# Swapping side chains on a ferredoxin minibinder

The surface this minibinder covers on ferredoxin from Veronia nyctiphanis is mostly loop. A cysteine-rich stretch offers small side chains and exposed backbone, with hydrophobic patches and a few charges around it. The binder, 93 residues long, meets it mainly with its fourth, fifth and sixth helices.

Target sequence: MFTVHLMPSDEQFMVSEHQTILAAALEAGVRFPNRCQIGACATCLCQMIEGEVQYRLDPVMTAEEKAQGWVFTCQAYPKTDLVLQLD

Starting binder sequence: PSLDDLMSEEYIDRFLTPEEKRIVAANKDPENRKLMIARLVIHRAGRSKDPRTRRMARLYAREFLRELRRWFREEGWSPRVIRRQLKNINRNL

The two are predicted to dock like this:
């Protein structure tokens, strides 16, 4: 289990290594924008300030976008505790 | 321009991988399929070496964001969240 910390709200929720960040957020009652849930439409996009994720199906992202911390939350699984920026 | 313009076999064959075509086809919601295809085409076309292809991508990116704004409003998201998400999405088109 890992902790996702949301900034600036300071909300947090738990996520297992076997579920996506989006799935865990929705189970915790945290609203996240989402639509296709397969890493294509980008409505679930969020910026990660700290942590690591991995994908089972790689989203369409450039190396620069990954380096800037952009995460497709509907497809990303946590590898560590995470800090996500919501604004 | 309309995102329907991007739903042609020409754009799909040119810009989507075989696996992406399979994944898109498996999605049961036609509007989700349209947005998935559109974003993939726009994202790849915008990074093309051909200036005309990049220009096409920029034109359709505006329509993509307009469609997403409409959808976010229909789903009841606040103006603040809508502005934030569209800004983030635009940076990654």
């Amino acid at each position: 289990m890992f902790t996702v910390h949301l900034m600036p709200s300071d909300e947090q929720f738990m996520v297992s290594e076997h579920q996506t960040i989006l799935a865990a957020a929705l189970e915790a009652g945290v609203r996240f924008p989402n639509r296709c849930q397969i890493g294509a439409c980008a409505t679930c996009l969020c910026q990660m300030i700290e942590g690591e994720v991995q994908y089972r199906l790689d989203p369409v992202m450039t190396a620069e976008e990954k380096a800037q911390g952009w995460v497709f939350t509907c497809q990303a699984y946590p590898k560590t505790d995470l800090v996500l920026q919501l604004d | 321009p309309s995102l329907d313009d991007l739903m042609s076999e020409e754009y799909i064959d040119r810009f989507l991988t075989p696996e992406e075509k399979r994944i898109v086809a498996a999605n049961k919601d036609p509007e989700n399929r349209k947005l998935m295809i559109a974003r993939l085409v726009i994202h790849r076309a915008g990074r093309s070496k051909d200036p005309r292809t990049r220009r096409m991508a920029r034109l359709y990116a505006r329509e993509f964001l307009r469609e997403l704004r409409r959808w976010f409003r229909e789903e009841g998201w606040s103006p603040r969240v809508i502005r934030r998400q569209l800004k983030n999405i635009n940076r990654n088109l």

Every structure here is predicted, and every verdict on binding is computed from those models rather than measured. Each variant makes one or more swaps in the best design so far.

## F64Y

Predicted binding is stronger with F64Y. The phenylalanine, on helix 5, only grazes target C41, whereas tyrosine forms a hydrogen bond to that residue's backbone. The added hydroxyl probably gives an exposed backbone group a partner while preserving the ring's shape. This swap is carried forward.

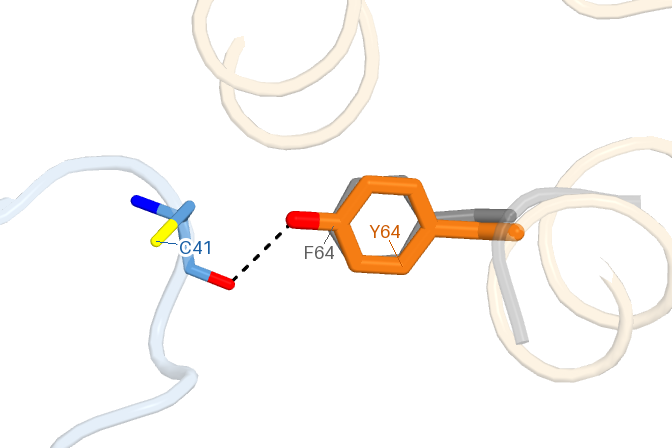
F64Y beside target C41, with the old side chain in gray, the new one in orange and the target in blue. Each close-up shows one of several predicted models, with close polar atoms joined by dashes; only those that persist from model to model count as bonds in the text.

## I89L

I89L is expected to hurt badly, and is dropped. Both side chains rest against target A42 from helix 6, but elsewhere binder N32 loses target R35 and binder I23 loses target I38. Moving the side chain's branch point may change how the binder sits, though the local contact does not explain so large a penalty.

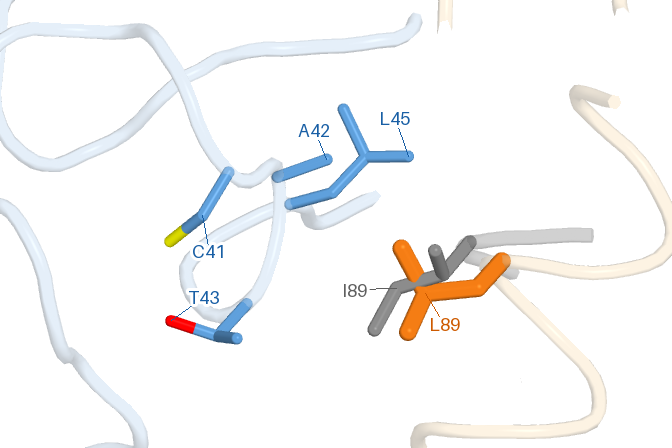
I89L with target C41, A42, T43 and L45.

## L40H, Y64R and N92H

Together, L40H, Y64R and N92H underperform by a wide margin in silico. Binder H40 still touches target V60, and binder R64 keeps the bond to the target's C41 backbone. On helix 6, H92 retains target L45 and E65 but loses target W70. No single swap can be blamed, but the backbone bond alone evidently cannot protect this variant.

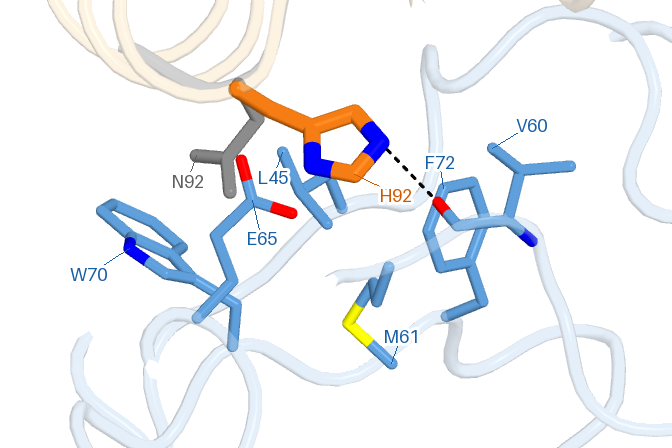
N92H among target L45, E65, W70 and their neighbours.

## Q85T

With Q85T, predicted binding is much weaker. The glutamine reaches from helix 6 to hydrogen-bond with the backbone of target T43 and L45, and also leans on target P33. Threonine merely touches target T43. It is polar too, but seems too short to make those bonds, so Q85 stays.

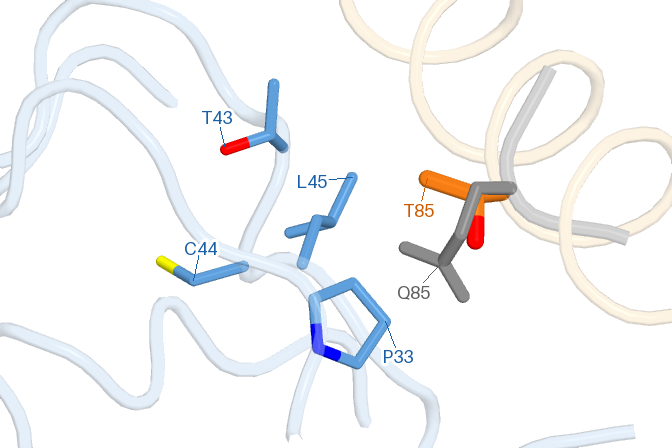
Q85T with target P33, T43, C44 and L45.

## R91V

R91V makes little difference in silico. Arginine and valine both lie against target W70 from helix 6, which suggests that this contact needs neither a positive charge nor a long side chain. The swap is not kept.

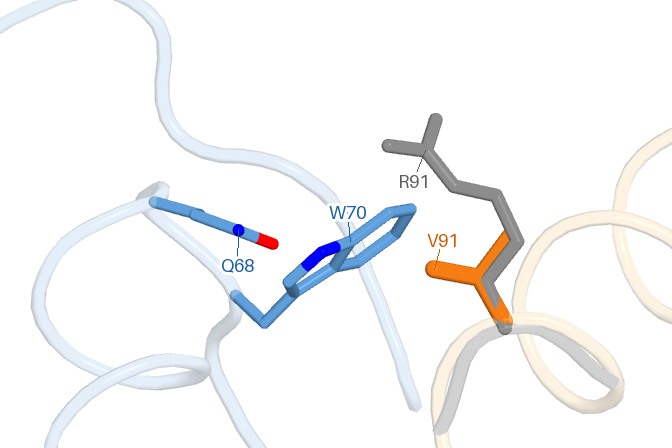
R91V near target Q68 and W70.

## N92Y

N92Y is expected to hurt. Tyrosine keeps the asparagine's contacts with target L45, E65 and W70, reaches target F72 and hydrogen-bonds to target E65. Meanwhile, binder R39 stops packing against target C41 and A42, and binder H43 leaves target V60. The larger ring may win its contacts at the expense of helix 4. N92 remains.

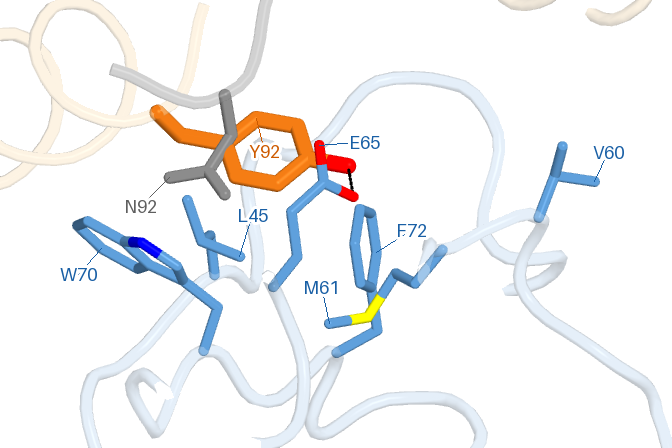
N92Y among target L45, V60, M61, E65, W70 and F72.

## W77M and I89K

The pairing of W77M and I89K underperforms severely in silico. Before the swaps, the binder's loop residue W77 covers target R31, F32 and P33, while its I89 sits on target A42. The variant cannot be placed reliably, so its contacts are unknown. Losing a broad ring or putting a charge on a nonpolar spot could each be costly.

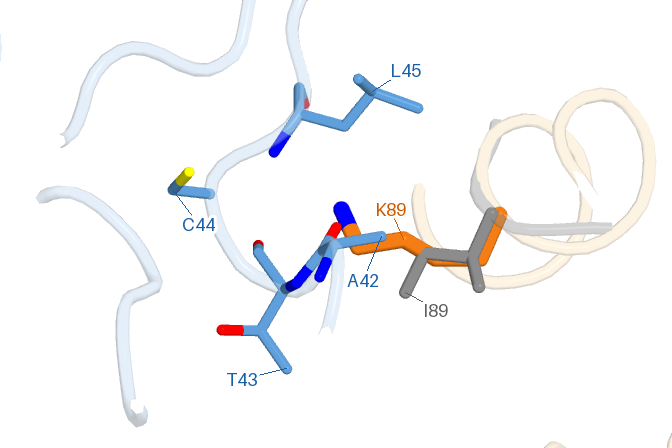
I89K, laid onto the earlier design's pose, with target A42, T43, C44 and L45.

## H43R and V81F

Predicted binding is stronger with H43R and V81F. On helix 4, arginine turns a hydrogen bond with target E65 into a salt bridge and stays against target V60. On helix 6, valine hardly reaches target P33, whereas phenylalanine spreads across target P33, L86 and D87. Charge pairing and fuller packing are both plausible gains, and their shares cannot be separated. Both swaps join F64Y in the best design so far.

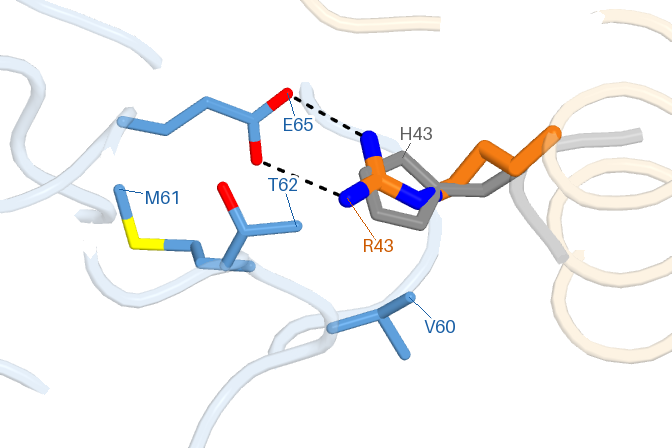
H43R with target V60, M61, T62 and E65.

## N88E

N88E leaves predicted binding far weaker and is discarded. The asparagine on helix 6 rests on target W70, but glutamate only skims target L45, Q47 and W70. A negative charge is probably hard to accommodate beside this largely nonpolar patch, where it finds no salt bridge.

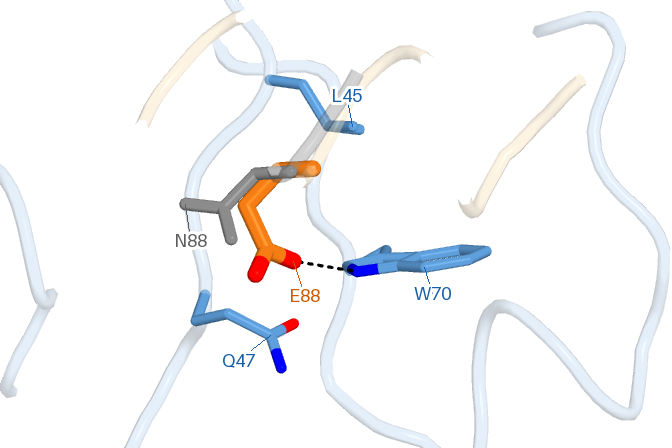
N88E near target L45, Q47 and W70.

## N27S, V41I and P51K

The variant with N27S, V41I and P51K performs about the same in silico and is not adopted. Serine gives up the contact between the binder's loop residue N27 and target I38, suggesting that it matters little. Binder positions 41 and 51, on helices 4 and 5, have no consistent target contact before or after.

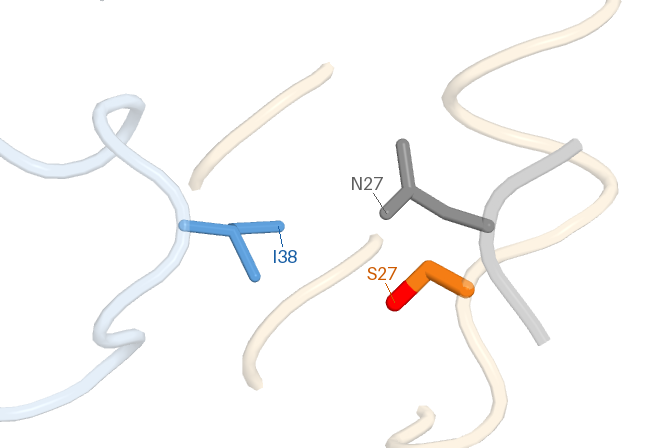
N27S beside target I38.

## Y64I

On its own, Y64I is expected to hurt greatly. Tyrosine both packs against target C41 and bonds to its backbone, while isoleucine makes no lasting contact. Binder W71 also loses its bond to the backbone of target N34. A short, branched side chain apparently lacks the reach and polar tip that suit this site, so Y64 stays.

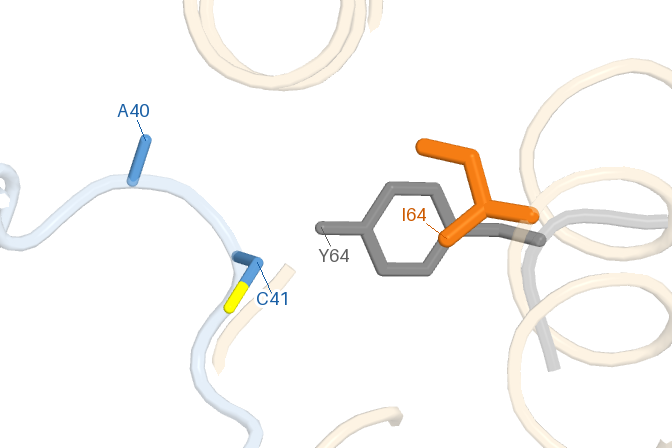
Y64I with target A40 and C41.

## E31T, L40F and Y64N

Combining E31T, L40F and Y64N makes predicted binding much weaker. The helix 4 contacts change little: position 31 still brushes target R35, and position 40 still meets target V60. Binder N64, however, loses hold of target C41, and the salt bridge from binder E67 to target R35 disappears. Given Y64I, the missing tyrosine is a likely contributor, though this variant does not isolate it.

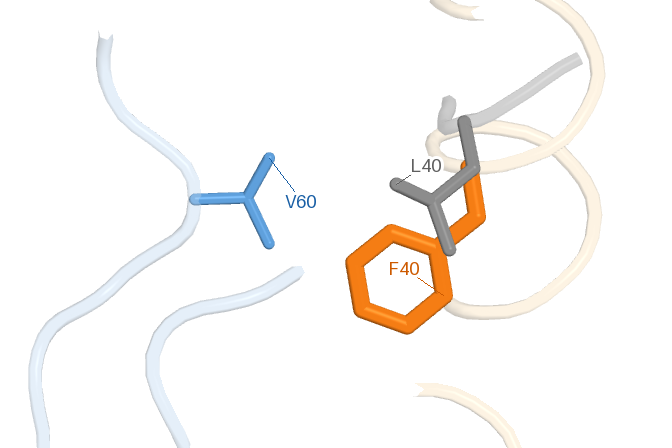
L40F beside target V60.

## R43Y, E75Q and F81N

In silico, R43Y, E75Q and F81N together underperform heavily. Binder Y43 hydrogen-bonds to target E65 and the backbone of target T62, but cannot form the salt bridge. Binder N81 surrenders the phenylalanine's packing and scarcely reaches target D87. Position 75, on helix 5, keeps its backbone hydrogen bond to target R31. The new polar contacts seem poor compensation for the lost charge pair and ring.

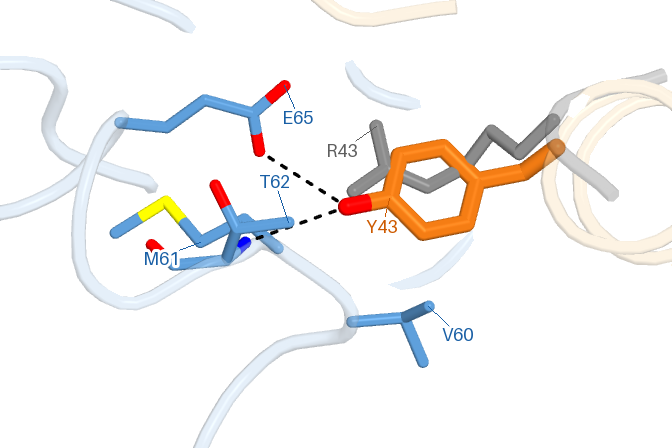
R43Y with target V60, M61, T62 and E65.

## L40Q, R84K and N88L

The set of L40Q, R84K and N88L is expected to hurt considerably. Binder Q40 still meets target V60, and binder K84 preserves the salt bridge with target D87. Binder position 88 shifts from target W70 to target L45 and C46. That departure echoes N88E, but a polar glutamine against a valine could also be responsible.

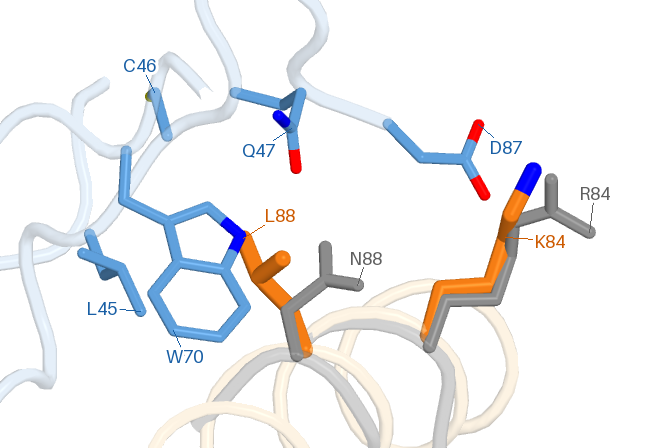
N88L and R84K with target L45, C46, Q47, W70 and D87.

## N27S and V41I

Predicted binding is essentially unchanged by N27S and V41I. The shorter serine only grazes target I38, where asparagine packs, and binder position 41 still has no regular target partner. The loop contact again looks dispensable, and the best design so far stands.

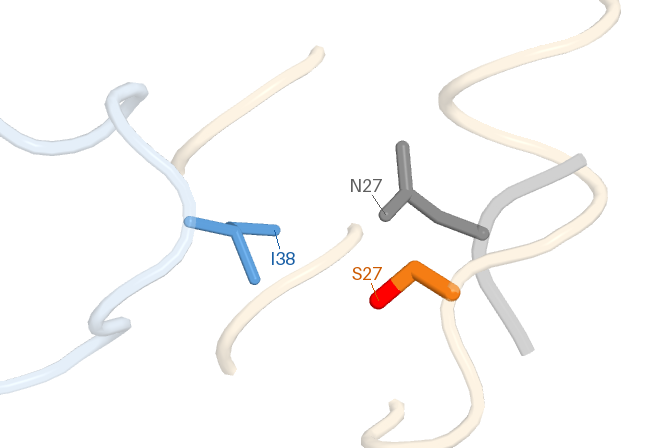
N27S near target I38.

## M7E, K28T and V41I

With M7E, K28T and V41I, the variant outperforms the best design so far in silico, and all three are kept. They lie on helix 1, a loop and helix 4, respectively, and none holds a target contact before or after. Contacts do not explain the gain, although an effect on the binder's own fold is possible.

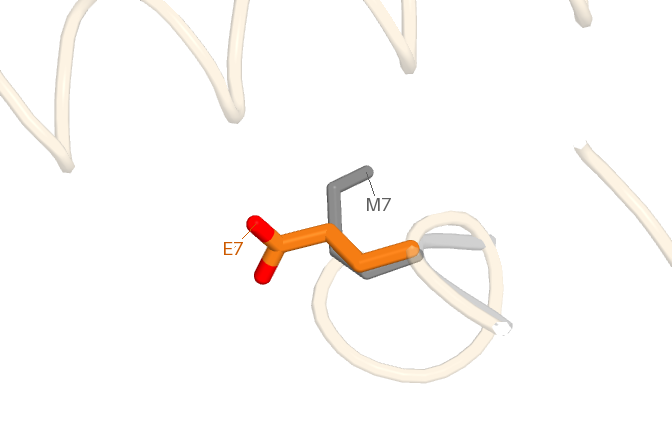
M7E, with no target residue close enough to draw.

## Y64I, W77I and I89P

Predicted binding is far weaker after Y64I, W77I and I89P, which are not kept. They replace the tyrosine bonded to target C41, the tryptophan covering target R31 to P33, and the isoleucine on target A42. Proline may also disrupt helix 6. The modelled placement is too uncertain to reveal any new contacts.

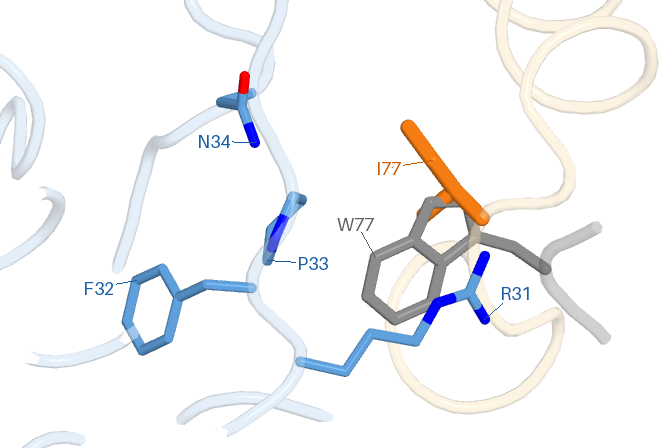
W77I, laid onto the earlier design's pose, with target R31, F32, P33 and N34.

## The resulting design

The overall best design carries M7E, K28T, V41I, H43R, F64Y and V81F. Its predicted binding is far stronger than the starting binder's, and its interface is modelled with confidence.

Final binder sequence: PSLDDLESEEYIDRFLTPEEKRIVAANTDPENRKLMIARLIIRRAGRSKDPRTRRMARLYAREYLRELRRWFREEGWSPRFIRRQLKNINRNL

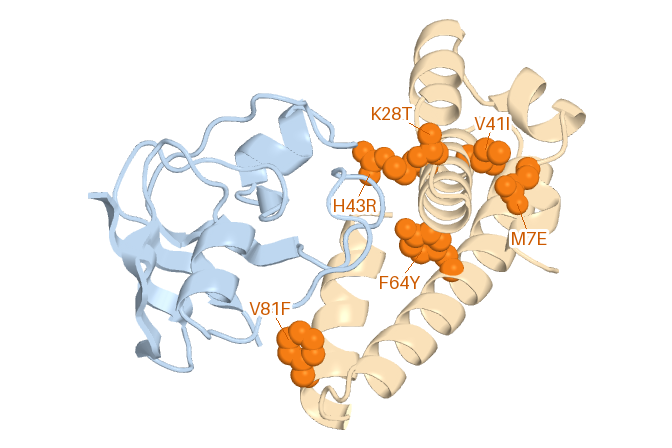
The final complex, with the target in pale blue, the binder in pale orange and side chains that differ from the start as orange spheres.

## What this target wants

The predictions favor side chains long enough to hydrogen-bond with the target's exposed backbone: tyrosine at binder position 64 for target C41, and glutamine at 85 for target T43 and L45. Single swaps support both choices.

Around those bonds, they favor close-fitting hydrophobic groups, with binder W77 and F81 against target P33 and binder I89 on target A42. The best model also pairs charges, placing binder R43 and R47 by target E65, and binder E31 and E67 by target R35. The evidence for binder positions 43, 77 and 81 comes only from combined swaps. Binder R39 bonds to the backbone of target A40 and V60, but is never varied.

Near target W70, the predictions prefer compact, neutral asparagines at binder positions 88 and 92, while 91 tolerates valine. They argue against shortening binder residues 64 or 85, reshaping 89 even to leucine, putting a negative charge at 88, or placing a bulky ring at 92.